Side-chain preferences of a minibinder against an HNH endonuclease

The surface that the binder covers on this HNH endonuclease is mostly loop, presenting glutamine, cysteine, methionine and tyrosine side chains, with a serine from a nearby helix alongside. All structures and binding effects described here are model predictions, and experiments might show something different.

The target sequence is MTGFAPAVRRLIIDRDQGLCARCMYSGAEVHHRRPRGIGGSKDPATNAPANGVLLCPSCHRWIESNRDRARQDGWLVRQGQNPADIPVRYRGEWVLLREDGSIDRYEGTE

The starting design, a helical minibinder of 68 residues, is SAEEEFVREAVREVRLQESEERAEVAFYRLFNRFVEAELGGDLGDEQIEARMERGERLYRRVLRLVAQ

In silico complex, binder last:
């Protein structure tokens, strides 16, 4: 399986409450913040809740078209980083998405 | 107005919720449908910030009305 397990996908959608993690419009797709790579990944963090966010189609397109800004805002995570340690600009606030599916406020910037 | 009617509906729905988290979700589900109806479905990228600001303003108004 090269994607989120069904239970993990449900946890991500429930965490994000069916709404886009960036703008709160109706969610459509679960986005991998750190890409899986071709053929999948053996790192458990790749398909863990901290690496997934529910997005509307507009925000998903924005991330793909604005990669530098998206990375600065935490929507794209580099290989070698743990998504649970990279803050994301979640609905106007900086947060950490935890591996257990919880959300913690992040006081730092960038 | 359509916005005033939305606010009344949102007040009724938000009042039923057991927590602030559930209230915000209930509000945004209604708000998203209201905006979709106004715009005929699709929302352009340049309108996202304005929609978020409008949503925040209307949500604060709904919460004030619920508290009355």
């Amino acid at each position: 399986m090269t994607g989120f397990a069904p239970a993990v996908r449900r946890l991500i959608i429930d965490r994000d409450q069916g709404l886009c993690a960036r703008c709160m419009y109706s969610g459509a797709e679960v986005h991998h913040r750190r890409p899986r790579g071709i053929g999948g990944s053996k790192d458990p963090a790749t398909n863990a809740p901290a690496n997934g966010v529910l997005l509307c189609p507009s925000c998903h397109r924005w991330i793909e078209s604005n990669r530098d800004r998206a990375r600065q805002d935490g929507w794209l995570v580099r290989q070698g980083q743990n998504p649970a340690d990279i803050p994301v600009r979640y609905r106007g606030e900086w947060v950490l998405l935890r591996e257990d599916g919880s959300i913690d406020r992040y006081e730092g910037t960038e | 107005s359509a916005e005033e009617e939305f606010v009344r509906e949102a007040v009724r729905e938000v009042r039923l919720q057991e927590s602030e988290e559930r209230a915000e979700v209930a509000f945004y589900r209604l708000f998203n449908r209201f905006v979709e109806a106004e715009l005929g479905g699709d929302l352009g990228d340049e309108q996202i910030e304005a929609r978020m600001e409008r949503g925040e303003r209307l949500y604060r108004r709904v919460l004030r009305l619920v508290a009355q």

From helix 2 of the binder, E21, V25 and R29 engage target Q17, E24 and Y28 rest against target M24, and N32 and E36 meet target Y25. Binder L43, in the following loop, reaches target S58. From helix 3, I48, R51 and M52 together cover target C23, Y25 and S58. Each mutant is compared with the current lead, initially this design, and mutations always refer to the binder.

E24D, in helix 2, leaves the modelled interface essentially unchanged. Glutamate lies against target M24, whereas aspartate, a methylene shorter, only grazes it. The hydrogen bond from the binder's L43 backbone to target S58 also disappears. Neither loss appears costly here, but the mutation is not retained.

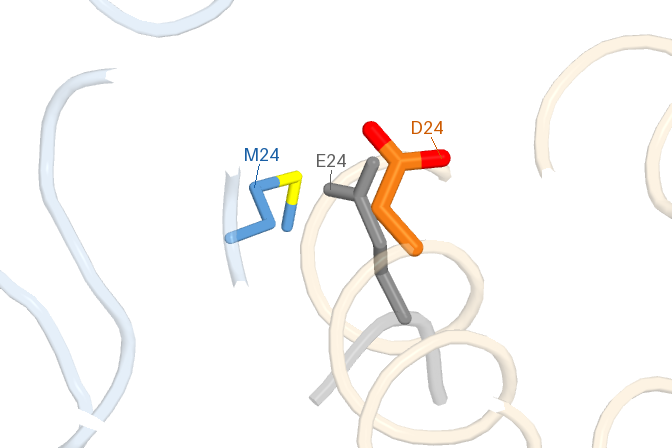
E24D beside target M24, with the old side chain in gray, the new one in orange and the target residue in blue. These views use one predicted model apiece and draw its polar contacts as dashes; only those that persist from model to model count as bonds in the text.

R51K, in helix 3, is expected to reduce affinity. Arginine lies against target Y25, but with lysine the binder has no reliably predicted placement. Since the charge is conserved, the flat guanidinium group may suit the aromatic ring better than an amine does.

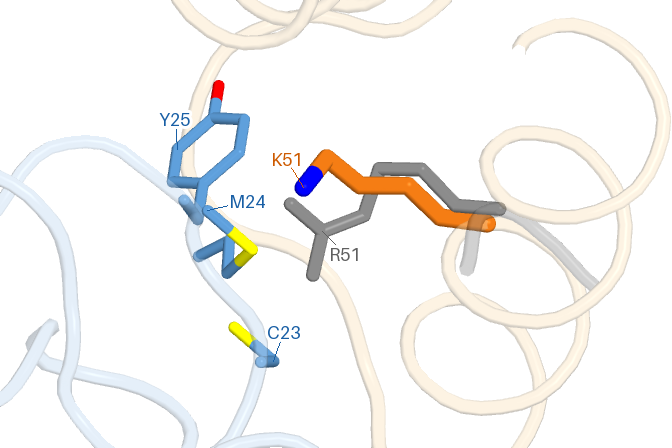
R51K with target C23, M24 and Y25.

With M52D, at the next position, the modelled interface deteriorates. Methionine contacts target C23, and the mutant's binding mode is uncertain. A short, charged side chain is plausibly a poor substitute at a nonpolar contact.

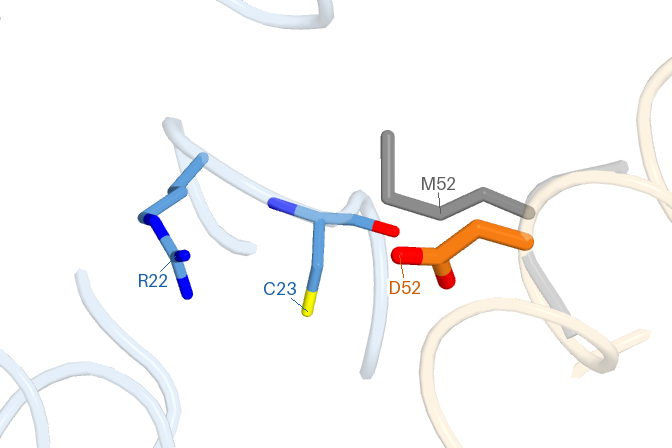
M52D, superimposed on the earlier design's pose, near target R22 and C23.

M52P also lowers the predicted affinity. The methionine that covers target C23 is again removed, and no dependable complex emerges. Proline lacks its reach and, having no backbone amide hydrogen, may also distort helix 3.

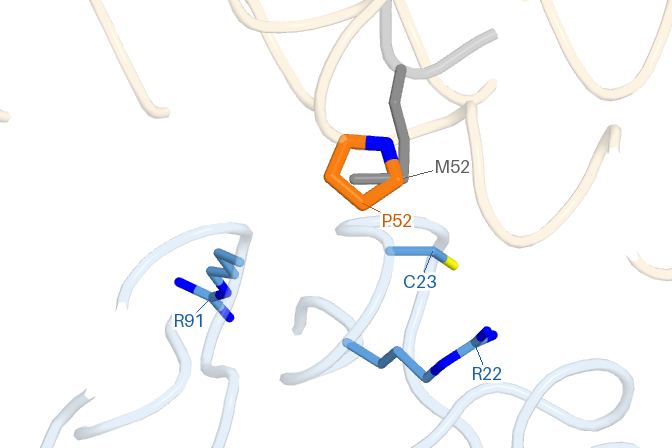
M52P with target R22, C23 and R91.

N32V, in helix 2, causes the modelled interface to deteriorate. Asparagine hydrogen-bonds to the backbone of target M24 while resting against Y25. Valine's side chain cannot form that bond, which may be why the mutant's position on the target is uncertain.

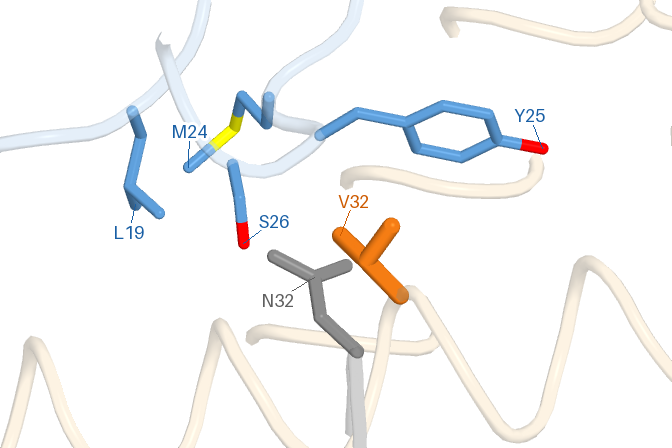
N32V with target L19, M24, Y25 and S26.

N32M is likewise expected to reduce affinity. Methionine is longer and more flexible than valine and better suited to a helix, yet it too gives no convincing arrangement. Nonpolar bulk apparently cannot replace the bond to the target backbone.

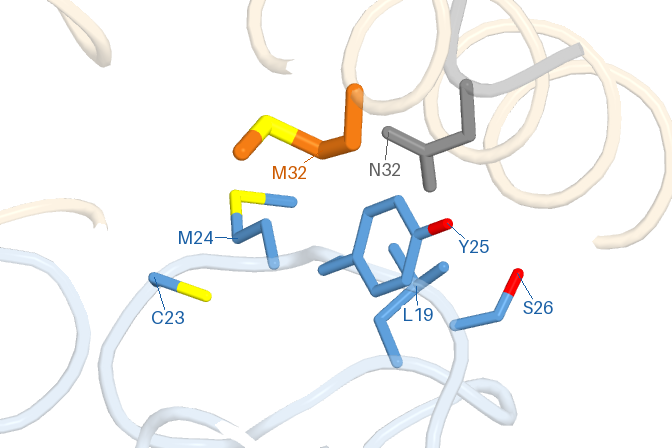
N32M with target L19, C23, M24, Y25 and S26.

Predicted affinity also falls with N32R. Arginine can donate hydrogen bonds, but it is charged and much longer than asparagine, and the binding mode is again unresolved. Together these substitutions suggest that the backbone of target M24 is best met by a compact, neutral polar group.

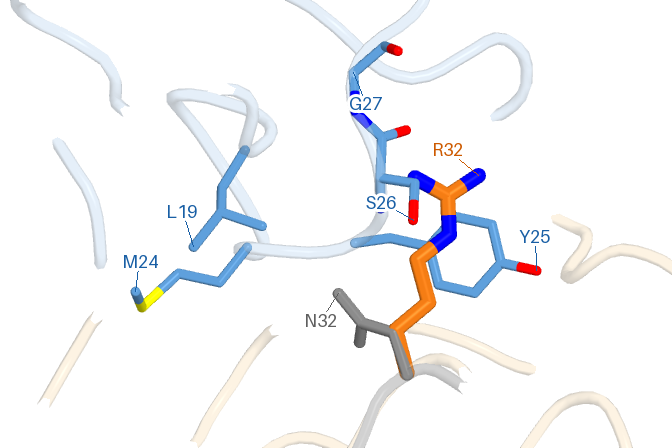
N32R, superimposed on the earlier design's pose, near target L19, M24, Y25, S26 and G27.

With E38Q+L43P, the modelled interface improves greatly. Position 38, in helix 2, makes no persistent target contact before or after. In the loop, the backbone hydrogen bond from L43 to target S58 gives way to packing of P43 against target Y25. Binder D42 now hydrogen-bonds to that tyrosine, and binder D45 both bonds to and rests against target S58. Proline may stiffen the loop in a shape that presents these aspartates, although the effects of the two mutations cannot be separated. Both pass into the current lead.

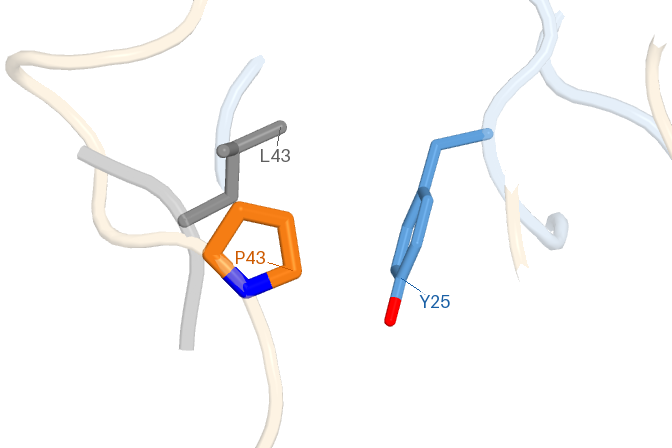
L43P beside target Y25.

E36I+P43V is expected to reduce affinity sharply. Both new side chains still touch target Y25, but isoleucine cannot keep the glutamate's hydrogen bond to it, and the bond from binder D42 is lost too. Missing polar partners, a looser loop or both could be responsible.

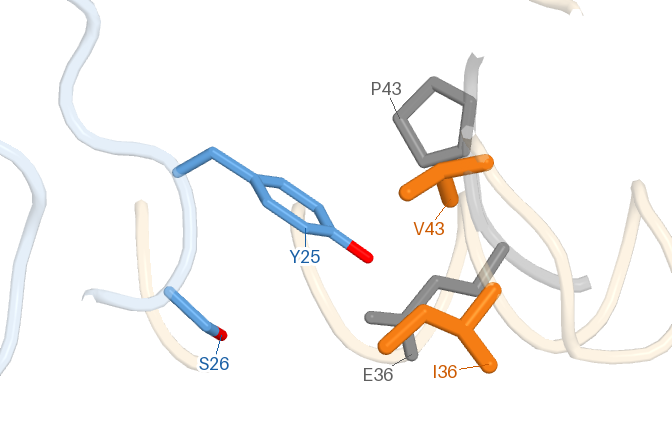
E36I+P43V with target Y25 and S26.

The modelled interface deteriorates with E24L+R51A. Leucine preserves the contact with target M24, but alanine makes no lasting contact in place of arginine's with target Y25. The tyrosine also loses its hydrogen bonds to binder E36 and D42 and its contact with P43. Binder E36 turns to target S26, and I48 and M52 now meet the tyrosine, apparently without making up the loss. Neither mutation can be blamed alone.

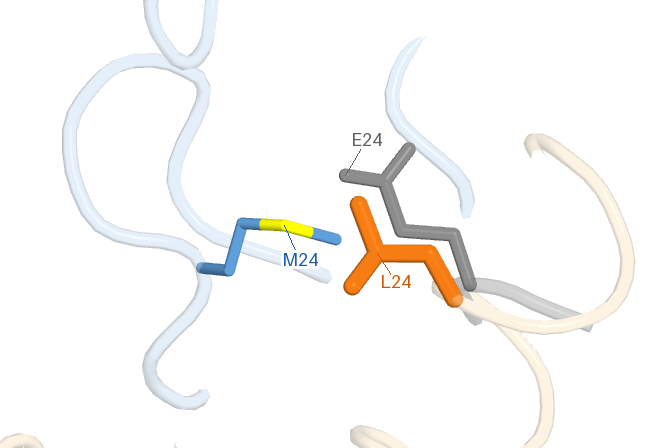
E24L beside target M24.

R51F is expected to enhance affinity. Where arginine contacts target Y25, phenylalanine lies against both M24 and Y25, and its flat, nonpolar ring probably matches them better. Binder N32 gains hydrogen bonds to the backbone and side chain of target S26, and binder L39 meets the tyrosine. The gain comes even though binder E36 and D42 lose their hydrogen bonds to target Y25 and E36 largely withdraws from it. R51F joins the current lead.

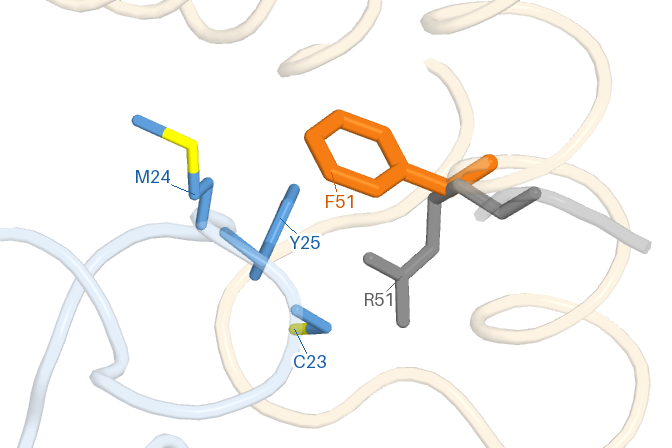
R51F with target C23, M24 and Y25.

E24D, made in this new background, causes the modelled interface to deteriorate. As before, aspartate scarcely reaches target M24. That contact may matter more now that binder F51 leans on the same methionine, so a mutation that is neutral in one design need not be neutral in another.

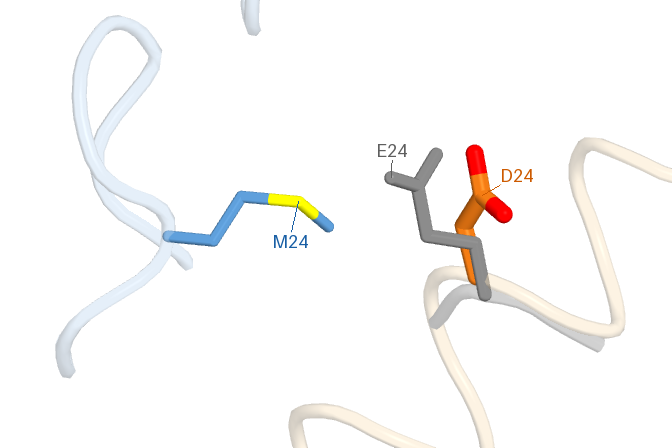
E24D next to target M24.

E24Q+N32E brings a large reduction in expected affinity. Glutamine maintains the packing against target M24. Glutamate at position 32 still touches target Y25 and bonds to S26, now also packing against it, but lacks the hydrogen bond to the M24 backbone. A carboxylate cannot donate a hydrogen bond as an amide can, an explanation consistent with the other N32 mutants, though E24Q may contribute.

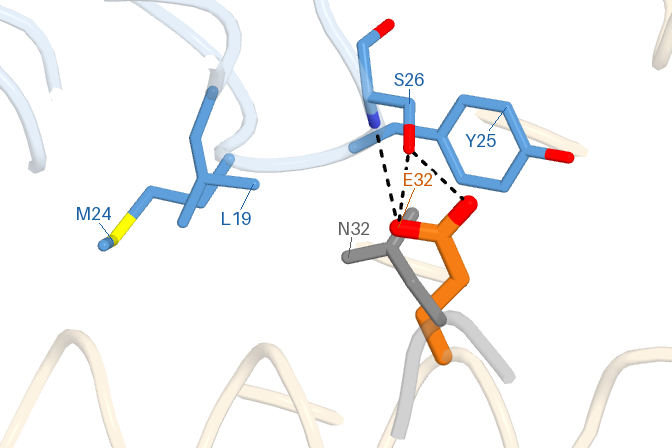
N32E with target L19, M24, Y25 and S26.

With E36R, in helix 2, the modelled interface improves. Both side chains only brush target Y25, so direct contact does not explain the result. Elsewhere, binder D42 regains its hydrogen bond to the tyrosine and packs against it, and binder D45 settles against target S58. Binder N32 gives up its bonds to target S26, and L39 its contact with the tyrosine. The charge reversal may act indirectly, through the binder's acidic loop. E36R is carried into the current lead.

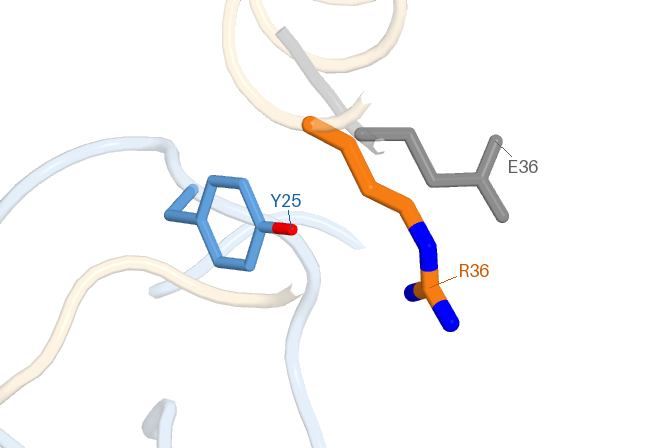
E36R beside target Y25.

E24M makes no appreciable difference to predicted affinity. The binder's new methionine rests against target M24 much as glutamate does, suggesting that reach matters more than charge here. The current lead keeps E24.

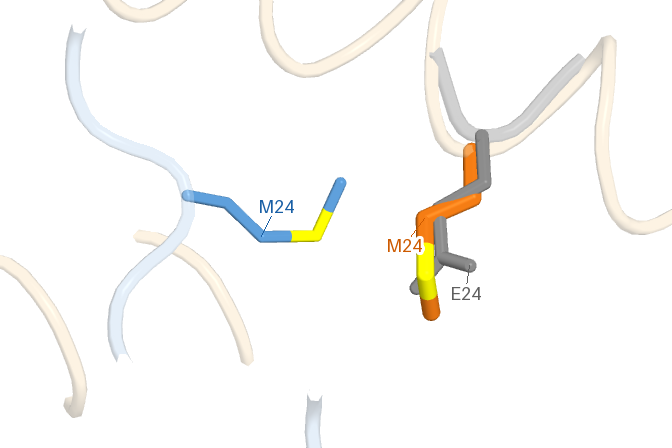
Binder mutation E24M beside the target's own M24.

With I48F, in helix 3, the modelled interface deteriorates severely. Isoleucine fits against target C23 and S58, whereas the mutant cannot be placed with confidence. The larger, rigid ring probably crowds this site.

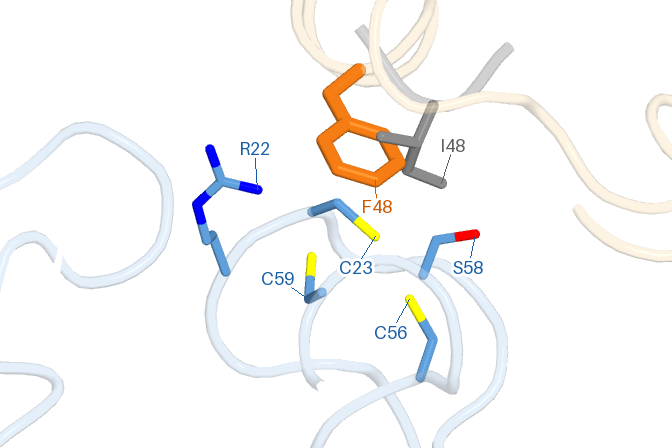
I48F with target R22, C23, C56, S58 and C59.

The best design overall is E36R+E38Q+L43P+R51F, whose confidently modelled interface is greatly improved over that of the starting design. Its sequence is SAEEEFVREAVREVRLQESEERAEVAFYRLFNRFVRAQLGGDPGDEQIEAFMERGERLYRRVLRLVAQ

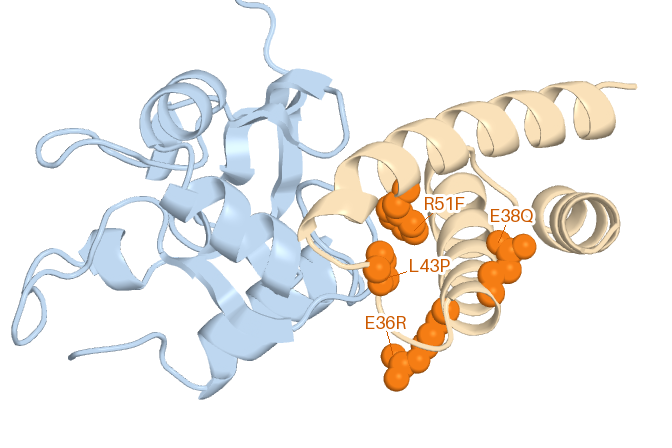
The final complex, with the target in pale blue, the binder in pale orange and the side chains that differ from the start as orange spheres.

The predictions favor a binder that encloses target C23, M24 and Y25 and adds polar contacts on the adjoining helix. An aromatic ring at binder position 51 spans that loop segment, with I48 and M52 covering target C23. Binder Y28 and a sufficiently long side chain at position 24 cover target M24, while V25 meets target Q17. Asparagine is preferred at position 32, apparently for its bond to the target backbone. Binder D42 and P43, the latter introduced together with Q38, hold target Y25, and binder D45 hydrogen-bonds to target S58 and forms a salt bridge with R61. Arginine is favored over glutamate at position 36 despite making little contact. The predictions argue against phenylalanine at 48, aspartate or proline at 52, lysine at 51, replacement of N32, and shortening position 24 to aspartate in the design carrying F51.